# A minibinder on the helical face of RelE

The binder covers a mostly helical surface of the bacterial addiction module toxin RelE. Phenylalanines and leucines lie there beside a glycine and a glutamate, flanked by loops carrying prolines and polar residues.

Target sequence: MERLPRPSRSLVWIGSCRKDYGAFPPAVQEAFGFELFLAQTGQRPPSAKTLKGLSGGTVELIDDFDGDTYRAVYTTRFESVIYVLHAFKKKSKSGIKTPQTDIDLIRKRLKDAEADHANRMKRETPS

The minibinder has 89 residues and meets this surface mainly through helix 4, helix 5 and the loop between them.

Starting sequence: MSILNLLEKKKNGKLTEEDKKELEKIREFYNESGDPEKHEEYLKENYPEIYEMVLEYKKLVPKNTYGEAAIDFVKNLLKYIDLVMKKAQ

Co-folded model of the target and the binder:
């Protein structure tokens, strides 16, 4: 049995998020990897921005690299699990706010995360 | 000694002088030029919780060796702790 450090949350990737994240430049993966680790320990990452207009607990990480802006969106709404909902690149001249198509995908994947979490709670109950 | 405990203490304004000395020892070791394997051994012997956290971090980053991931992780962690300490002042 492992040692019992502070409680940490597991990390679950919805849809194509893990593949999309893996296509980021290595430096971006290193920065987001540390920030996702912080989120798993219950800390708020330095680049975190709460996304308005979505249910509470949805957070966007932002990293600028080589003229492009990379974003990773996750939620802390669920007990014990952080769900990564979206990972994408935004060109530096395409505007400041998150495009509506990305917002729509995040909202859809929040529903997928709710379903996944409900299934996990069934499996975590002893019987 | 766990660095995650130091983060929690800092968040609560409870860092002691002993905690600051511990952070300084880690910083000095990781500022040395050295073999990545020596960094792995240091964490494994002195900070086994952090040793295991680097294993989880390594899964998220494109680093091939534990030692390379450990250097990156510890540098980021100390930078984050410094950021939190400055805001508390």
């Amino acid at each position: 049995m492992e040692r019992l450090p502070r409680p940490s949350r597991s990390l679950v990737w919805i849809g194509s998020c893990r593949k999309d994240y893996g296509a980021f430049p290595p430096a971006v993966q290193e920065a987001f990897g540390f920030e996702l680790f912080l989120a798993q320990t219950g800390q708020r990452p330095p680049s975190a921005k709460t996304l308005k207009g979505l249910s509470g607990g949805t957070v966007e990480l932002i990293d600028d690299f080589d003229g492009d802006t990379y974003r990773a969106v996750y939620t802390t709404r669920f007990e014990s699990v952080i769900y990564v909902l979206h990972a994408f690149k935004k060109k530096s001249k395409s505007g400041i706010k998150t495009p509506q198509t990305d917002i729509d995908l995040i909202r859809k994947r929040l529903k997928d995360a709710e379903a996944d979490h409900a299934n996990r709670m069934k499996r975590e109950t002893p019987s | 000694m766990s660095i995650l405990n130091l983060l929690e203490k800092k968040k609560n304004g409870k860092l002691t002088e002993e905690d600051k000395k511990e952070l300084e020892k880690i910083r000095e070791f990781y500022n040395e030029s050295g073999d990545p394997e020596k960094h792995e051994e240091y964490l494994k012997e002195n900070y086994p919780e952090i040793y295991e956290m680097v294993l989880e971090y390594k899964k998220l980053v494109p680093k091939n060796t534990y030692g390379e991931a450990a250097i990156d992780f510890v540098k980021n962690l100390l930078k984050y702790i410094d950021l939190v300490m400055k805001k508390a002042q």

All structures and outcomes here come from computation, and none reflects a measured affinity. Each design is made from, and compared with, the best sequence so far, called the parent sequence.

## Around the target's phenylalanines

The first design changes F to N at position 73, in helix 5, and is predicted to bind far more weakly. In the parent sequence, F73 rests against the target's F34 and F37. With asparagine, the binder cannot be placed reliably, probably because a small polar amide is a poor partner for aromatic rings.

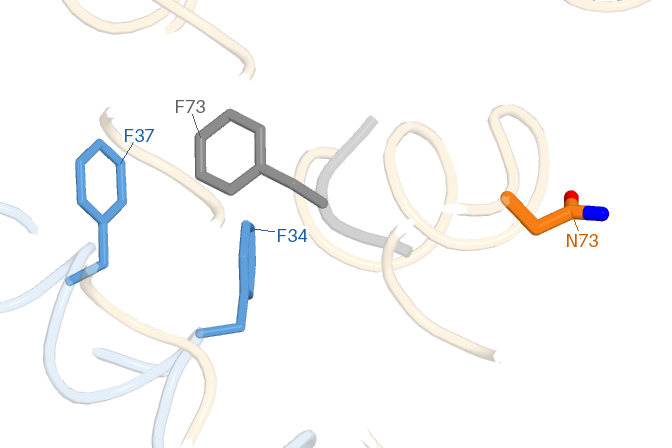
F to N at position 73, overlaid on the parent pose, with the old side chain gray, the new one orange and target F34 and F37 blue. Each close-up shows one of several predicted models, with close polar atoms joined by dashes; a bond that most other predictions lack is treated as absent in the text.

With Y to L at position 57 and Y to Q at position 80, predicted binding is greatly reduced. Y57, in helix 4, lies against target G33 and F34 and hydrogen-bonds to the backbone of E30. Y80, in helix 5, covers target F34, L38 and P46. Without these two rings no dependable complex emerges, and the blame cannot be divided between the edits.

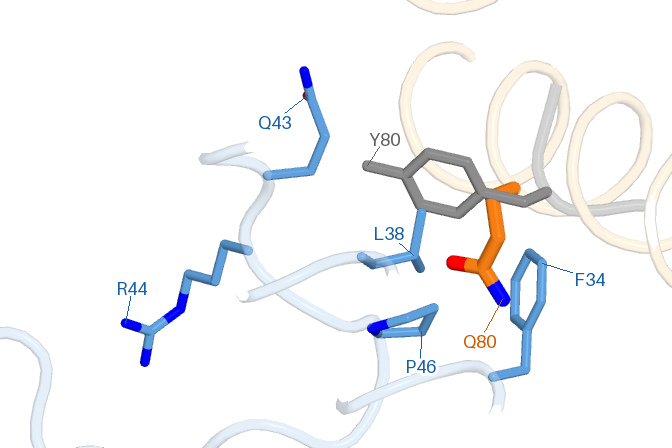
Y to Q at position 80, overlaid on the parent pose, near target F34, L38 and P46.

Combining E to Y at position 8 with F to M at position 73 leaves predicted binding about unchanged. Position 8, in helix 1, has no lasting target contact either way. M73 keeps target F37 but loses F34, while other contacts rearrange, including a new salt bridge from binder E49 to target R6. Hydrophobic methionine seems a passable substitute, although it is not tested alone. Neither edit is kept.

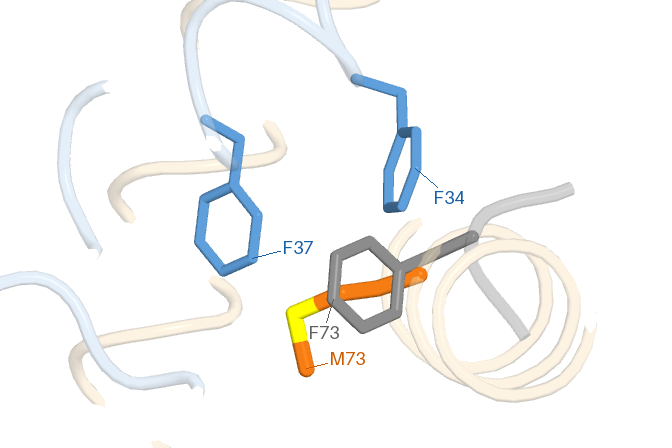
F to M at position 73, beside target F34 and F37.

Changing N to S at position 76 makes little difference to predicted binding. Both side chains touch target F34 from helix 5, so the amide appears dispensable. The parent sequence retains N76.

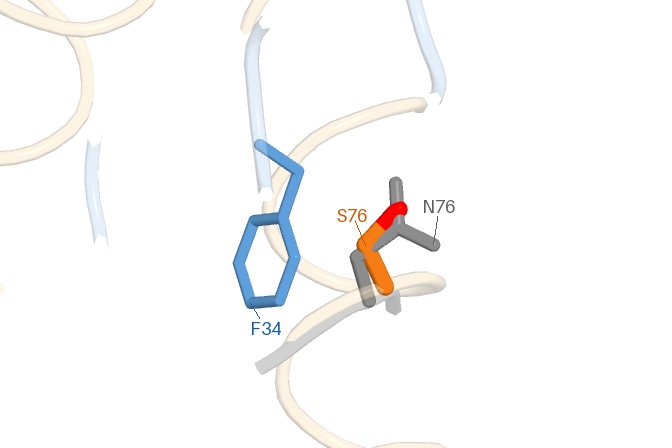
N to S at position 76, next to target F34.

A design with F to I at position 73 and Y to V at position 80 is expected to be a much weaker binder. Both original rings contact target F34, and with the replacements the binder's placement becomes uncertain. These shorter, branched side chains are hydrophobic but may lack the necessary reach, although their separate effects are unknown.

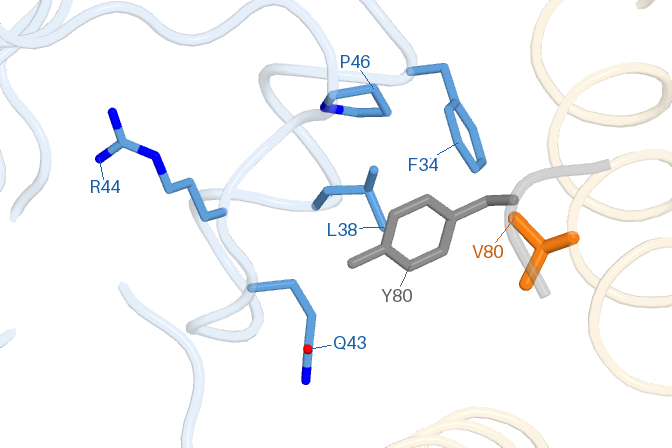
Y to V at position 80, overlaid on the parent pose, with target F34, L38 and P46.

## The loop and the start of helix 5

Predicted binding is far weaker after V to N at position 61. This loop valine leans on target E30, and the asparagine design finds no reliable position on the target. The site may favor a nonpolar group, since even glutamate has a hydrocarbon stem to lean against.

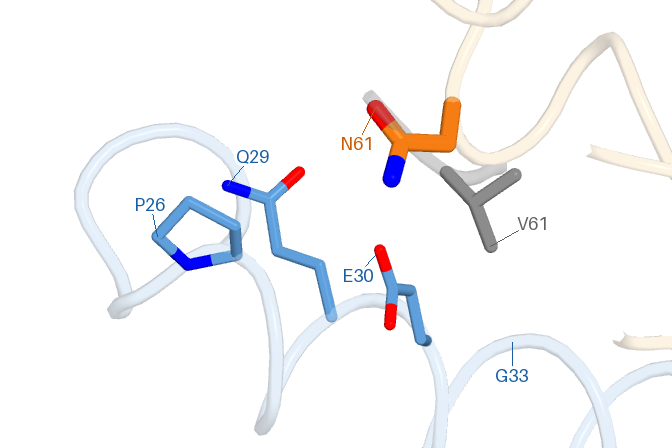
V to N at position 61, overlaid on the parent pose, near target P26, Q29, E30 and G33.

Pairing V to N at position 61 with L to Y at position 77 gives a design predicted to bind far worse. In the parent sequence, L77 touches target F34 from helix 5. The new complex is too uncertain to interpret. Tyrosine does not rescue the asparagine edit, but its own effect remains unknown.

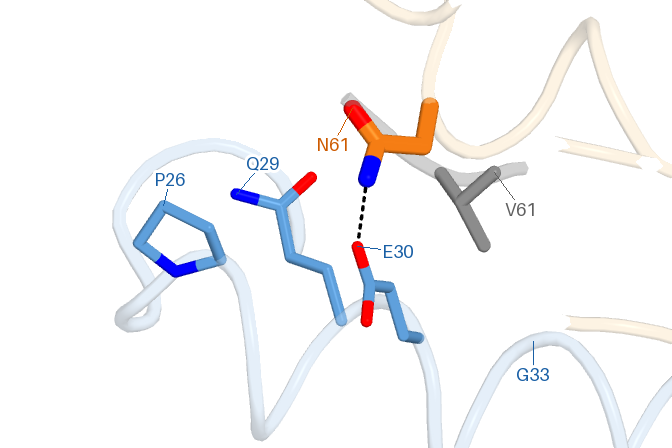
V to N at position 61 in the paired design, with target P26, Q29, E30 and G33.

The edit V to R at position 61 reduces predicted binding. Arginine could in principle form a salt bridge with target E30, yet it only grazes Q29 and E30, and the binder shifts. A long, charged side chain seems a poor replacement for valine's compact fit. The starting sequence is still the parent sequence.

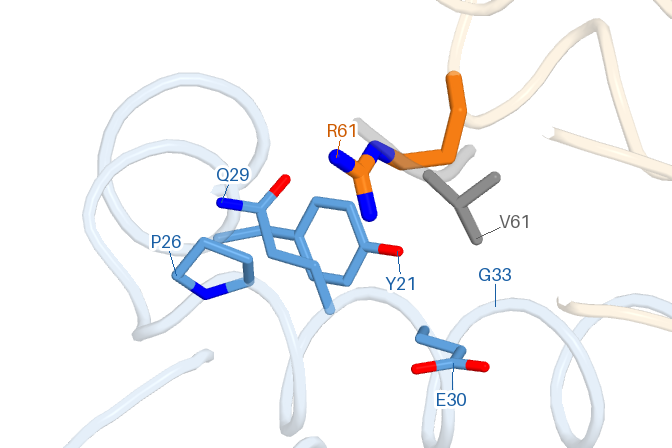
V to R at position 61, among target Y21, P26, Q29, E30 and G33.

With L to I at position 7 and V to I at position 61, the design is predicted to bind more tightly. I7 brushes target Q43, whereas L7 has no lasting contact. I61 stays against target E30 with one more carbon than valine, which may give a closer fit. Elsewhere, binder K11 and Y80 gain hydrogen bonds to target Q43. Neither edit can be credited alone, and both enter the parent sequence.

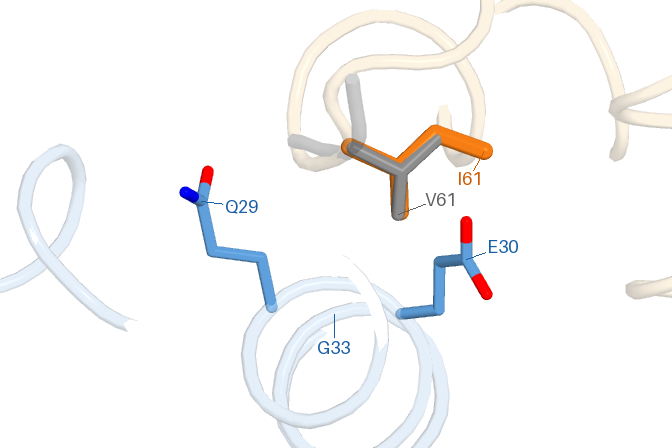
V to I at position 61, beside target Q29, E30 and G33.

After N to E at position 64, in helix 5, predicted binding is improved. N64 makes no persistent contact, and E64 only skims target P26, but neighboring binder T65 now rests on target E30. The start of the helix may sit better, though these contacts do not fully explain the gain. The edit is carried forward.

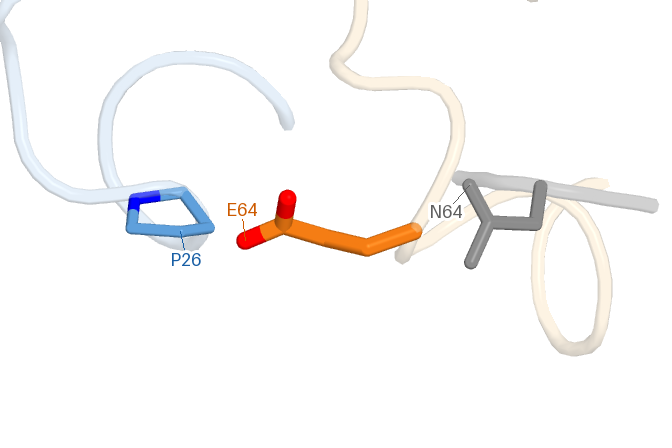
N to E at position 64, near target P26.

Changing T to S at position 65 leaves predicted binding essentially the same. Serine stays against target E30 and adds a hydrogen bond to it. Such a bond may bring little net benefit, because both partners could otherwise bond to water. The parent sequence keeps T65.

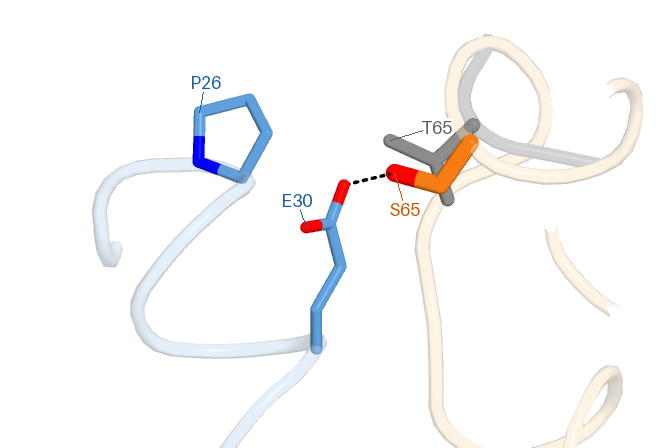
T to S at position 65, with target P26 and E30.

## Along helices 4 and 5

The design with E to R at position 52, in helix 4, is predicted to bind about as well as the parent sequence. E52 forms a salt bridge with target R6, while R52 lies against target L4 instead. Either the new contact compensates or the salt bridge contributes little. The edit is not kept.

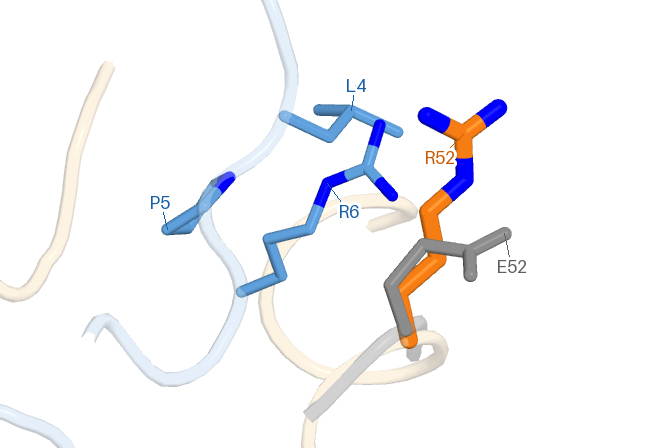
E to R at position 52, near target L4, P5 and R6.

L to Q at position 60 sharply reduces predicted binding. In the current parent sequence, L60 nestles against target G33, L36 and F37. Glutamine retains the backbone hydrogen bond to target Y21 but gives up those contacts for target L11. The likely cost is the loss of nonpolar packing against the target helix.

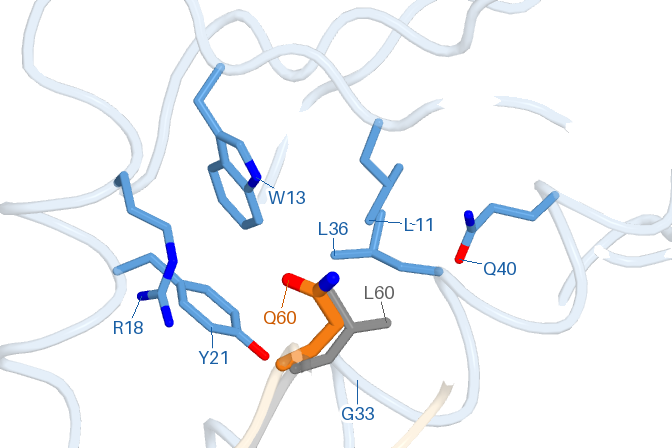
L to Q at position 60, with target residues including L11, Y21, G33 and L36.

Together, P to Y at position 62 and T to Y at position 65 make predicted binding much weaker. The loop proline touches target P26 and Q29, but Y62 keeps only P26. Y65 loses threonine's contact with target E30. Large rings may fit poorly here, and removing proline may loosen the loop, but the two effects cannot be separated.

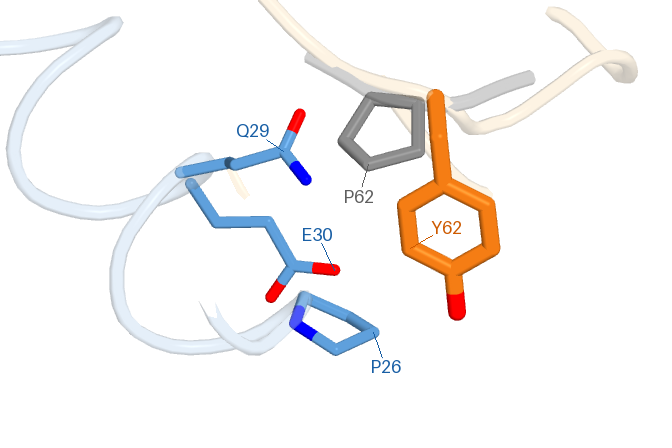
P to Y at position 62, beside target P26, Q29 and E30.

A design carrying N to W at position 76 is expected to be a weaker binder. Tryptophan keeps target F34 and also reaches A31, but binder Y80 no longer rests against target Q43. Since serine is tolerated at position 76, the added bulk may be disturbing the neighboring fit.

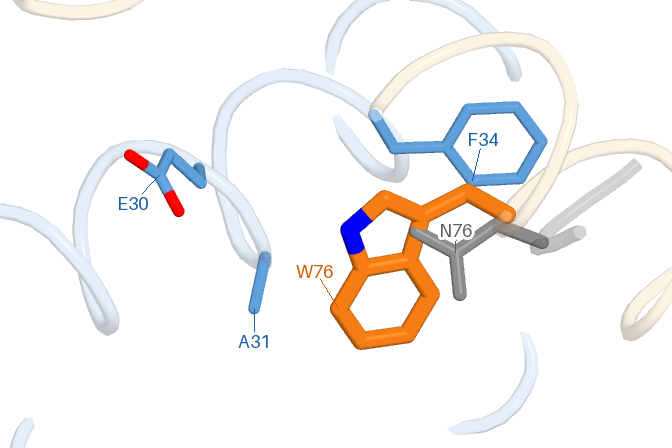
N to W at position 76, with target E30, A31 and F34.

With E to R at position 56 and Y to I at position 57, the design is predicted to bind far more weakly. E56 lies against target P7 and F37, while Y57 covers target G33 and F34 and bonds to the E30 backbone. The edited binder has no trustworthy placement. Isoleucine lacks tyrosine's ring and hydroxyl, and arginine might be repelled by target R6, so either edit could contribute.

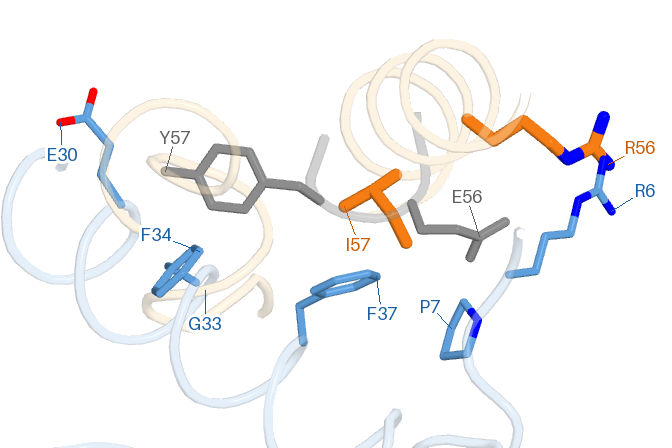
E to R at position 56 and Y to I at position 57, overlaid on the parent pose, with target R6, P7, E30, G33, F34 and F37.

Combining T to S at position 65 with Y to L at position 80 weakens predicted binding. S65 again hydrogen-bonds to target E30. L80 keeps target L38 and P46 but loses F34 and Q43, and binder K11 also loses its hydrogen bond to Q43. Because the serine edit alone changes little, losing the tyrosine is the probable cause. Neither edit is kept.

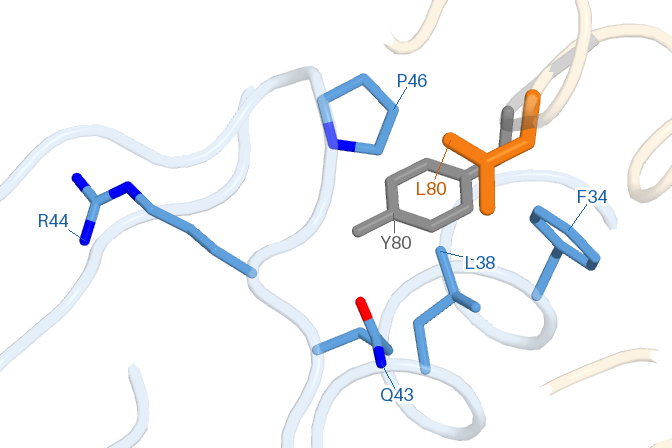
Y to L at position 80, near target F34, L38, Q43 and P46.

## The interface as a whole

The best design carries L to I at position 7, V to I at position 61 and N to E at position 64. Its interface is modelled with confidence, and it is predicted to bind far better than the starting sequence.

Final sequence: MSILNLIEKKKNGKLTEEDKKELEKIREFYNESGDPEKHEEYLKENYPEIYEMVLEYKKLIPKETYGEAAIDFVKNLLKYIDLVMKKAQ

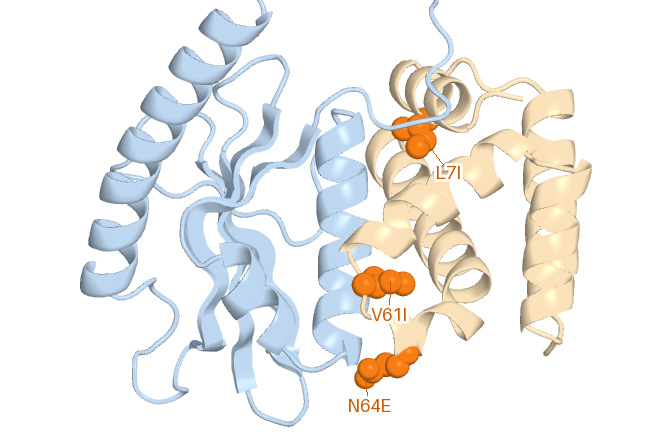
The final complex, with the target pale blue, the binder pale orange and the side chains that differ from the start as orange spheres.

The predictions favor hydrophobic cover over target G33, F34, L36, F37 and L38. On the binder, that means leucine at 60 and a large nonpolar residue at 73, either phenylalanine or perhaps methionine. Tyrosines at 57 and 80 combine packing with hydrogen bonds, to the target's E30 backbone and Q43 respectively, and the evidence is clearer for Y80.

Near target P26 and E30, the predictions favor a branched hydrophobic residue at binder position 61 and glutamate at 64, with proline retained at 62. Small polar residues suit positions 65 and 76, while position 52 accepts either charge. They argue against polar replacements at 60, 61 and 73, smaller side chains in place of the interface tyrosines, tryptophan at 76, and tyrosines at 62 and 65 together.